# Substitutions in a minibinder directed at an Oscillospiraceae HD domain protein

A tyrosine on the first helix of the target, an HD domain protein from Oscillospiraceae, lay beside a phenylalanine at the site occupied by a 68-residue minibinder. All structures and binding effects described here were inferred by computation, not observed experimentally.

Target sequence: MDELTKAYFFAQKAHLGQVDKGGNDYFLHPLAVSGKVKEIPLKVIALLHDVIEDTIFTADDLKSVGFSERTILAVMALSRKGDESYDDYLLRLSTNQDAVIVKIADLEHNADLSRISAPTQKDFARTQKYRAKLCFLKKIQKSV

Starting binder sequence: RRRRRRRRRGMSEEEKLAEILEEADEMLDEQLEEYGEDKSPEEIEEKKAKLREQVLEFFKEVDELQNQ

In silico complex, binder last:
């Protein structure tokens, strides 16, 4: 089984039963982020990018399944640590170029108001926070 | 002519998707056993159909991008 197919079903299993704030299957999020990147290795990383942060699975579990070191390092970089500020998280992940590309796609997906059928003031405020973080990350990317 | 074996060198897009779906059905059945302990058979089948459609859509899109 190739790495993309393994990533798809691992992430689907890992997120099974999780829902987003709207009550939709959480797995739809990594699917959408994967759709925003073209290269197969980046799609693998996008599918897995919330697995360590949001599920019981660890980097060692990903290694046991046989994901590449490139994939595992990028997913670890994308996983915010419990005592890490968001700014420190973005600075840390900026040292992994695969993680930067996937995080930009993640933030672009999160910032897309057209996905919300009746956006509230909270939805607008949340979207502006995502856009600010996207701008910050793109500035860091250009400075490196 | 009727006994001509297909060569194994390449698979059509439909054959690739069919293999992925066969694997998906097995994996989804295993995943849904645990998920479905408190669900009706109708709820399980509806969930499987949704997940299966997601598999189809994803792998079709990947194949189309690689054939552009």
């Amino acid at each position: 089984m190739d790495e993309l197919t393994k990533a798809y079903f691992f992430a689907q299993k890992a997120h099974l039963g999780q829902v987003d704030k709207g009550g939709n299957d959480y797995f739809l999020h990594p699917l959408a982020v994967s759709g925003k990147v073209k290269e197969i290795p980046l799609k693998v990383i996008a599918l897995l990018h919330d697995v360590i942060e949001d599920t019981i699975f660890t980097a060692d579990d990903l290694k046991s399944v046989g994901f590449s070191e490139r994939t595992i390092l990028a997913v670890m970089a994308l996983s915010r640590k419990g005592d890490e500020s968001y700014d420190d998280y973005l600075l840390r992940l900026s040292t992994n170029q695969d993680a930067v590309i996937v995080k930009i796609a993640d933030l672009e997906h999160n910032a897309d108001l057209s996905r919300i059928s009746a956006p509230t003031q909270k939805d607008f405020a949340r979207t502006q926070k995502y856009r600010a973080k996207l701008c910050f990350l793109k500035k860091i990317q250009k400075s490196v | 002519r009727r006994r001509r074996r297909r060569r194994r060198r390449g698979m059509s897009e439909e054959e690739k998707l069919a293999e992925i779906l066969e694997e998906a059905d097995e994996m989804l059945d295993e995943q849904l056993e645990e998920y479905g302990e408190d669900k009706s058979p109708e709820e399980i089948e509806e969930k499987k159909a949704k997940l299966r459609e997601q598999v189809l859509e994803f792998f079709k899109e990947v194949d189309e991008l690689q054939n552009q």

Initially, binder helix 1 lay along target Met1, Phe9, Lys13, Leu16 and Gly17. Helix 2 covered the tyrosine, Tyr8, together with target Leu4, Leu31 and Leu47. Each trial altered the best binder so far, termed the template.

## Trial 1: Ala24→Glu, Met27→Arg

Of the template and the Ala24→Glu, Met27→Arg variant, the template was predicted to be by far the better binder. Both helix 1 residues had rested on target Phe9, and both left it as the binder shifted. Glu24 hydrogen-bonded to target Tyr8 and Gln12 but approached the like-charged Asp25. Arg27 formed a salt bridge with that aspartate, while binder Lys47 lost its own. The new polar contacts apparently did not compensate for leaving the aromatic ring.

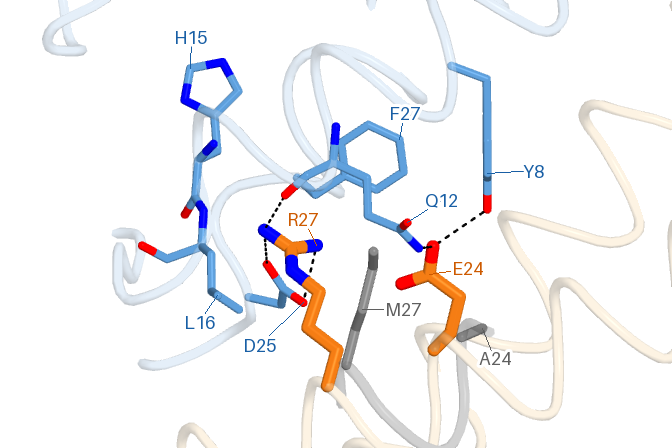
Met27→Arg and Ala24→Glu near target Tyr8, Gln12, Leu16 and Asp25, with the old binder laid onto the new pose (old side chains gray, new ones orange, target residues blue). These views use one predicted model apiece and draw its polar contacts as dashes; the description keeps to bonds found in a majority of the models.

## Trial 2: Phe58→Met, Leu65→Phe

Checked in silico, Phe58→Met with Leu65→Phe looked like a severe downgrade. On helix 2, Phe58 had sat among target Leu4, Tyr8, Leu31 and Leu47, whereas Leu65 only grazed Lys43. The variant could not be placed reliably. Flexible methionine may have filled the hydrophobic patch less well than a ring, although the substitutions were not separated.

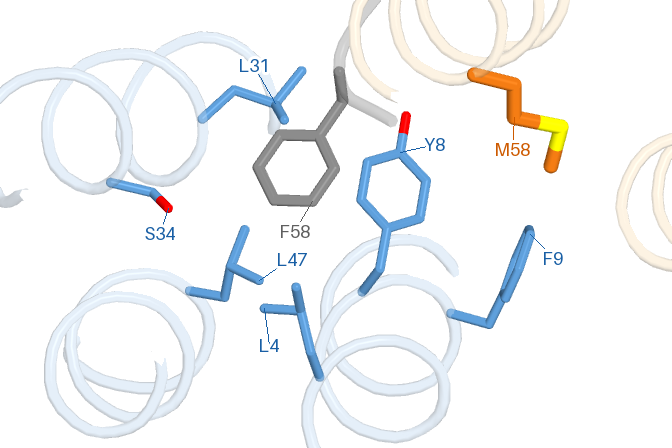
Phe58→Met among target Leu4, Tyr8, Leu31 and Leu47, with the variant laid onto the template's pose.

## Trial 3: Met27→Val, Leu65→Glu

For Met27→Val with Leu65→Glu, predicted binding improved. The shorter Val27 gave up target Met1 but stayed on Phe9, and binder Glu23 took up the Met1 contact. Glu65 turned a marginal approach to target Lys43 into a salt bridge, and neighboring Gln66 gained a hydrogen bond to the target's Lys38 backbone. Charge pairing plausibly helped, but neither substitution was isolated. This variant became the template.

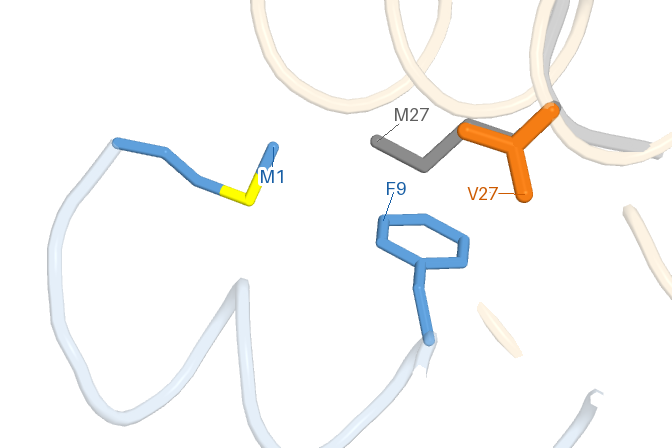
Met27→Val beside target Met1 and Phe9.

## Trial 4: Glu23→Arg, Leu28→Met, Tyr35→Val, Gln54→Asn

The sequence containing Glu23→Arg, Leu28→Met, Tyr35→Val and Gln54→Asn was modelled as binding much more loosely. Arg23 stayed on target Met1, and position 54 remained marginal. Met28 lost a faint contact with target Gln12, and Val35 no longer reached Leu16. Binder Gln31 and Lys47 also lost their contacts with target Lys13 and Asp25, respectively, suggesting that this end of the interface had loosened.

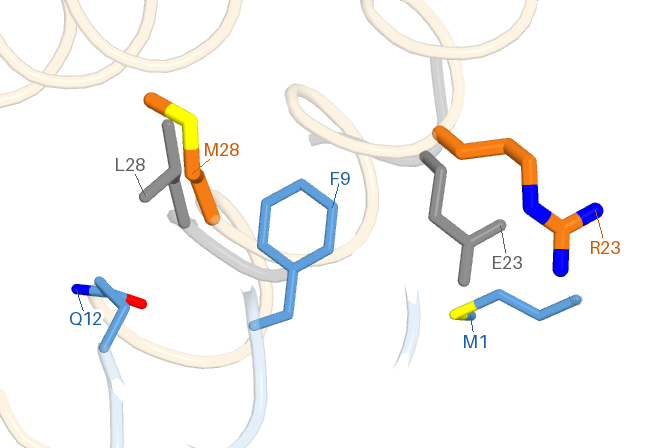
Glu23→Arg and Leu28→Met near target Met1, Phe9 and Gln12.

## Trial 5: Ile20→Val, Gln31→Met, Phe59→Trp, Glu65→Arg

Much weaker binding was computed for Ile20→Val, Gln31→Met, Phe59→Trp and Glu65→Arg, with no dependable pose. Ile20 had been peripheral, but Gln31 had hydrogen-bonded to target Gln12, which a methionine side chain could hardly replicate. Tryptophan added bulk where Phe59 had met target Leu4, Thr5 and Tyr8, and arginine reversed the charge facing Lys43. Any of these could have contributed.

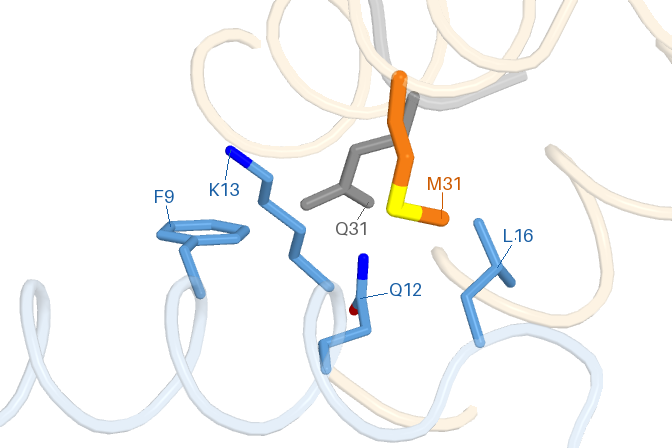
Gln31→Met near target Phe9, Gln12, Lys13 and Leu16, with the variant laid onto the template's pose.

## Trial 6: Leu51→His, Val55→Phe

The predicted effect of Leu51→His with Val55→Phe was strongly unfavorable. His51 packed against target Gln12, which leucine had only brushed. Phe55 retained valine's packing on target Tyr8 and Phe9 and its backbone hydrogen bond to Tyr8, while binder Glu23 left Met1. These contacts did not explain so large a decline, though a third ring may have crowded the target's aromatic pair.

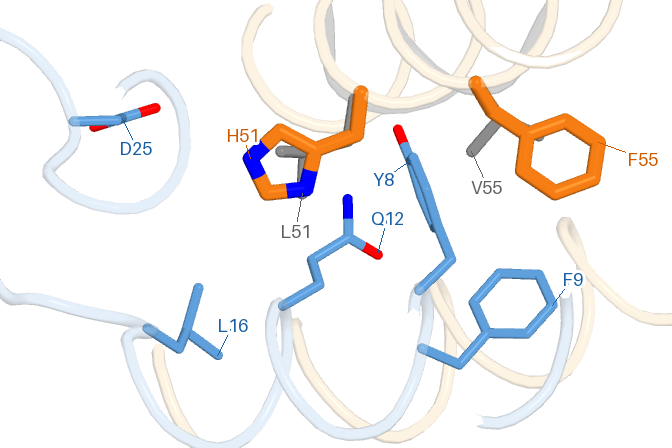
Val55→Phe and Leu51→His near target Tyr8, Phe9 and Gln12.

## Trial 7: Ile20→Glu, Val62→Ile

Between the template and the Ile20→Glu, Val62→Ile variant, the prediction favored the template. Glu20 lost isoleucine's light touch on target Thr5 and Phe9. Ile62 still met target Leu4 and Lys43, but binder Phe59 lost Tyr8 and Gln66 lost its hydrogen bond to the Lys38 backbone. The extra carbon at position 62 may have nudged helix 2 outward.

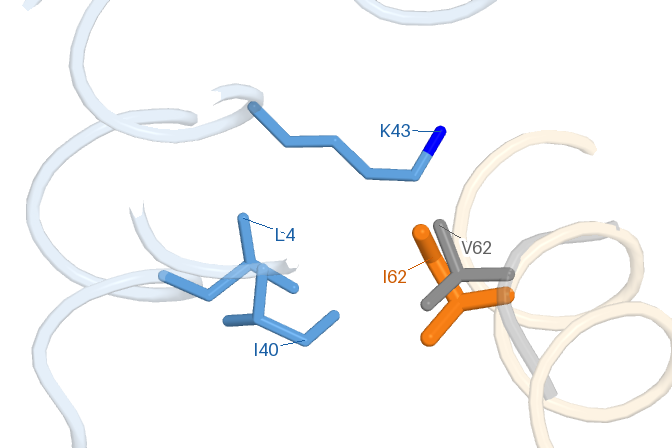
Val62→Ile beside target Leu4, Ile40 and Lys43.

## Trial 8: Leu28→Ile, Tyr35→Thr, Phe58→Val, Gln66→Asn

In silico, Leu28→Ile, Tyr35→Thr, Phe58→Val and Gln66→Asn amounted to a major downgrade, and the binder's position was uncertain. Leu28 had made little contact. The other substitutions shortened side chains that had reached the target: Tyr35 at Leu16, Phe58 in the leucine-rich patch, and Gln66 at Lys38 and Ile40. Lost packing in several places was a likely cause.

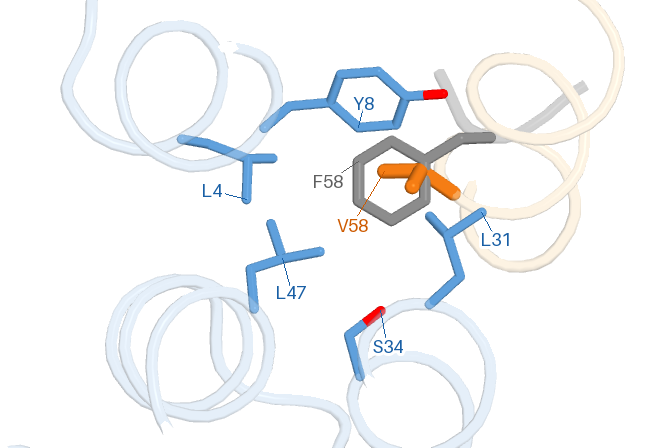
Phe58→Val among target Leu4, Tyr8, Leu31 and Leu47, with the variant laid onto the template's pose.

## Trial 9: Glu23→Val, Ala24→Asn

With Glu23→Val and Ala24→Asn, predicted binding was essentially unchanged, and the template was retained. Val23 exchanged target Met1 for Phe9, and Asn24 rested on Phe9 as alanine had. A small neutral amide thus seemed tolerable at position 24, unless the two effects cancelled.

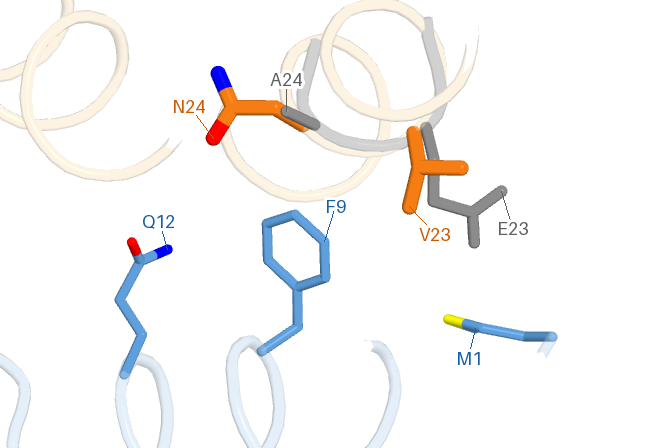
Glu23→Val and Ala24→Asn near target Met1, Phe9 and Gln12.

## Trial 10: Glu23→Leu, Leu51→Trp, Val55→Ala, Phe58→Tyr

The sequence carrying Glu23→Leu, Leu51→Trp, Val55→Ala and Phe58→Tyr was expected to bind far more loosely. No trustworthy pose emerged. Leu23 removed a charge beside target Met1, Trp51 added bulk near Tyr8 and Gln12, and Ala55 reduced it over Tyr8 and Phe9. Tyr58 introduced a hydroxyl where the ring had faced target leucines, a potentially costly burial, but no single cause could be assigned.

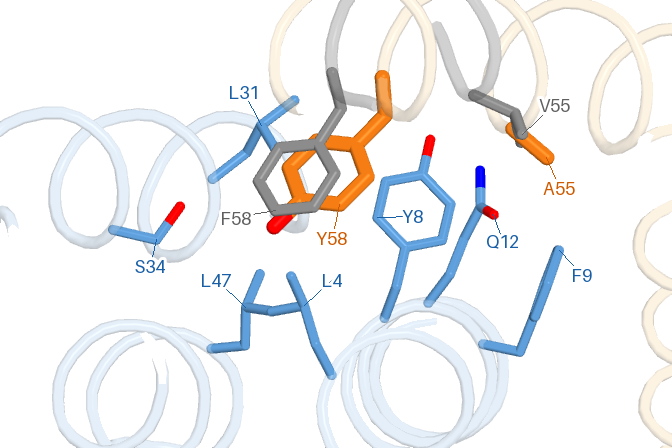
Phe58→Tyr and Val55→Ala near target Leu4, Tyr8, Phe9, Leu31 and Leu47.

## Trial 11: Arg6→Lys, Glu23→Leu, Glu34→Arg, Leu51→Tyr

Tighter binding was computed for Arg6→Lys, Glu23→Leu, Glu34→Arg and Leu51→Tyr. Leu23 spanned target Met1 and Phe9, a nonpolar surface on which glutamate had reached only Met1. Tyr51 packed on target Gln12 and hydrogen-bonded to it. Arg34 came to skim target Leu16, while the loop residue at position 6 still had no stable partner.

Binder Val27 gained target Gln12 and Lys13, and binder Glu30 gained Leu16. This broader helix 1 packing may have outweighed the loss of the Lys47 salt bridge, the Val55 backbone hydrogen bond and the Gln31 contact with target Lys13. All four substitutions entered the template.

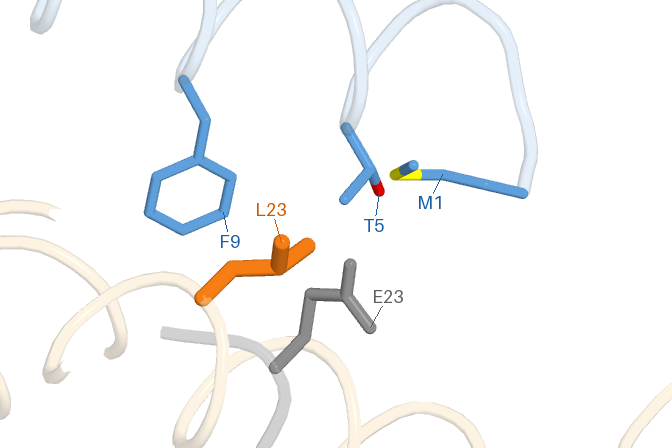
Glu23→Leu beside target Met1, Thr5 and Phe9.

## Trial 12: Glu19→Leu, Leu23→Lys

Glu19→Leu with Leu23→Lys was predicted to be highly unfavorable. Both helix 1 positions lost target Met1, although Lys23 stayed on Phe9. Farther along, binder Val27, Glu30 and Tyr35 lost target Lys13, Leu16 and Gly17, respectively. A charged lysine probably suited the nonpolar surface less well than leucine, but position 19 may have shared responsibility.

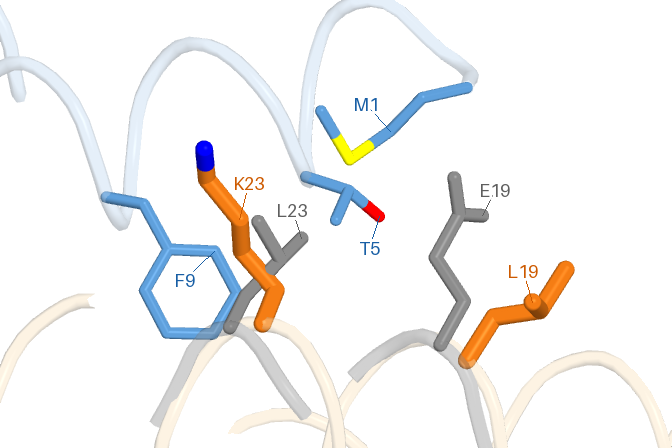
Leu23→Lys and Glu19→Leu near target Met1, Thr5 and Phe9.

## Trial 13: Val55→Tyr, Phe58→Trp, Phe59→Ala, Gln66→His

The template was by far the better predicted binder when compared with the Val55→Tyr, Phe58→Trp, Phe59→Ala, Gln66→His variant. Tyr55 added hydrogen bonds to target Thr5 and Tyr8, Trp58 reached Leu47, and His66 preserved glutamine's contacts. However, Ala59 vacated target Leu4, Thr5 and Tyr8, binder Val62 lost Leu4, and binder Tyr51 lost its hydrogen bond to Gln12. Larger neighboring rings apparently could not replace Phe59, or themselves disturbed the fit.

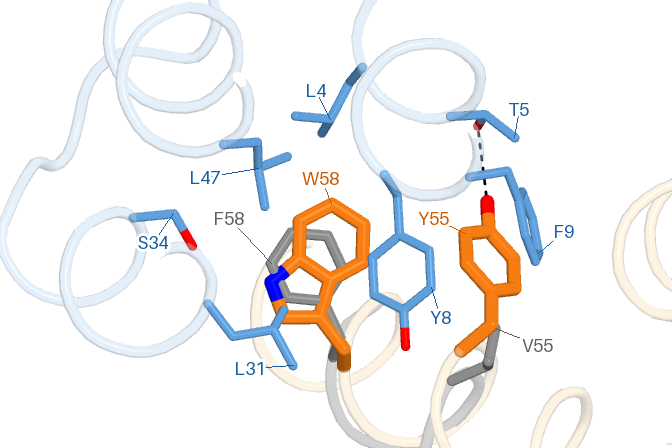
Phe58→Trp and Val55→Tyr near target Leu4, Thr5, Tyr8, Phe9 and Leu47.

## Trial 14: Tyr35→Leu, Val55→Glu

Evaluated in silico, Tyr35→Leu with Val55→Glu looked like a steep downgrade. Leu35 kept target Gly17 but lost Leu16. Glu55 regained the backbone hydrogen bond to target Tyr8, yet set a carboxylate against Tyr8 and Phe9, where shedding water would probably be costly. Binder Ile20 and Ala24 also came off Phe9, and Tyr51 lost its hydrogen bond to target Gln12.

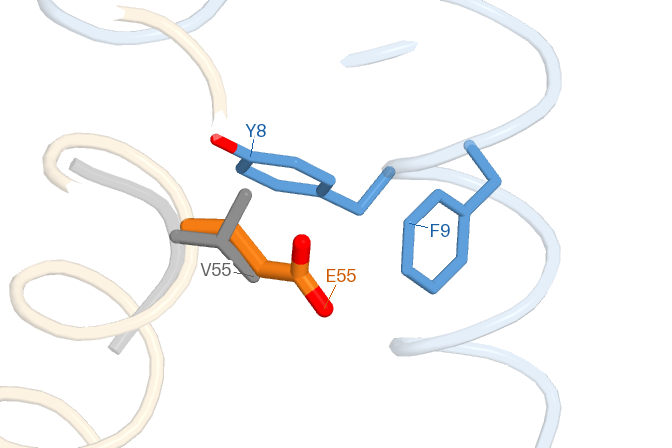
Val55→Glu against target Tyr8 and Phe9.

## Trial 15: Arg5→His, Val55→Ala

Arg5→His with Val55→Ala improved predicted binding. Loop position 5 had no persistent target contact before or after, making Ala55 the likelier contributor. Alanine still packed on target Tyr8 and Phe9 and restored the backbone hydrogen bond to Tyr8. That bond had also appeared with Phe, Tyr and Glu here, so it was evidently insufficient alone.

The smaller side chain may have let the helices settle closer: binder Val27, Glu30 and Gln54 gained target Leu16, Lys13 and Leu31, respectively, although Tyr51 left Gln12 and Ile20 left Phe9. Alanine's poor showing in trial 10 may therefore have reflected the accompanying substitutions. This variant became the template.

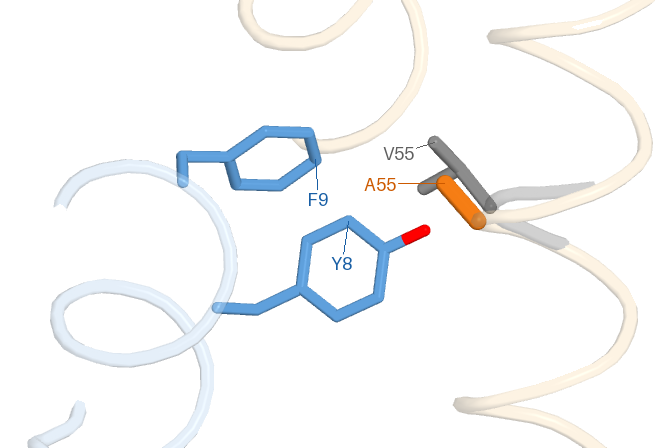
Val55→Ala against target Tyr8 and Phe9.

## Trial 16: Ala24→Asp, Arg34→Gln, Gln54→Glu, Ala55→Val

The sequence containing Ala24→Asp, Arg34→Gln, Gln54→Glu and Ala55→Val was predicted to bind much less tightly. Asp24 placed a charge against target Phe9. Gln34 kept target Leu16 but lacked arginine's hydrogen bond to the Lys13 backbone. Glu54 lost target Leu31 and the hydrogen bond to Tyr8, and Val55 lost its backbone bond to that tyrosine. Binder Val27 and Glu30 also withdrew from Leu16, suggesting that both helices had loosened.

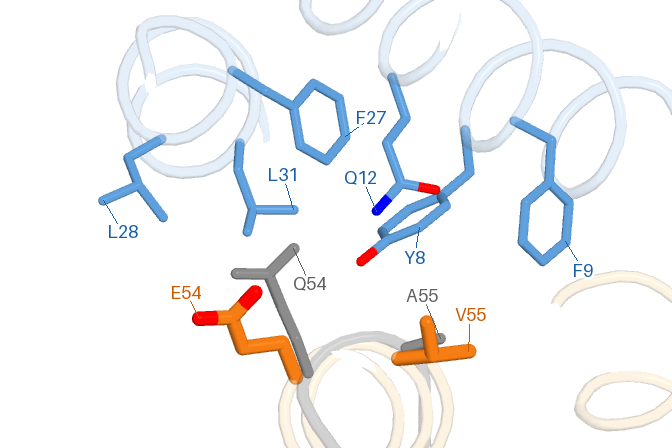
Ala55→Val and Gln54→Glu near target Tyr8, Phe9, Gln12 and Leu31.

## The final design and the target's preferences

The best design was that of trial 15, with a confidently modelled interface and far better predicted binding than the start. It carried Arg5→His, Arg6→Lys, Glu23→Leu, Met27→Val, Glu34→Arg, Leu51→Tyr, Val55→Ala and Leu65→Glu.

Final binder sequence: RRRRHKRRRGMSEEEKLAEILELADEVLDEQLERYGEDKSPEEIEEKKAKYREQALEFFKEVDEEQNQ

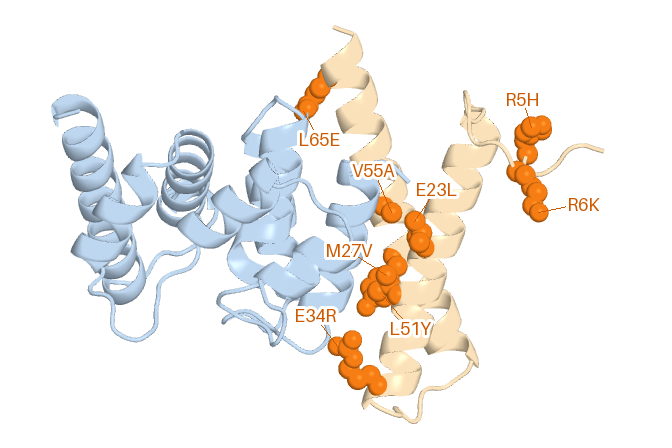
The final complex, with the target pale blue, the binder pale orange and side chains that differ from the start as orange spheres.

Although no substitution was tested alone, the predictions favored a nonpolar core around target Tyr8 and Phe9. On binder helix 2, this meant a very small residue at 55, phenylalanines at 58 and 59, and valine at 62. On helix 1, it meant leucine at 23, a small uncharged residue at 24 and valine at 27. Around this core, the favored design paired binder Gln54 with target Tyr8, Glu65 with Lys43, Gln66 with the Lys38 backbone, Glu26 and Arg34 with Lys13, and Tyr35 with Leu16 and Gly17.

The predictions disfavored variants with charge at binder positions 24, 27 or 55, a basic residue at 23, a ring at 55, or any tested replacement of Phe58, Phe59 or Tyr35. Added hydrogen bonds did not rescue predicted binding when packing around the target's aromatic pair was disturbed.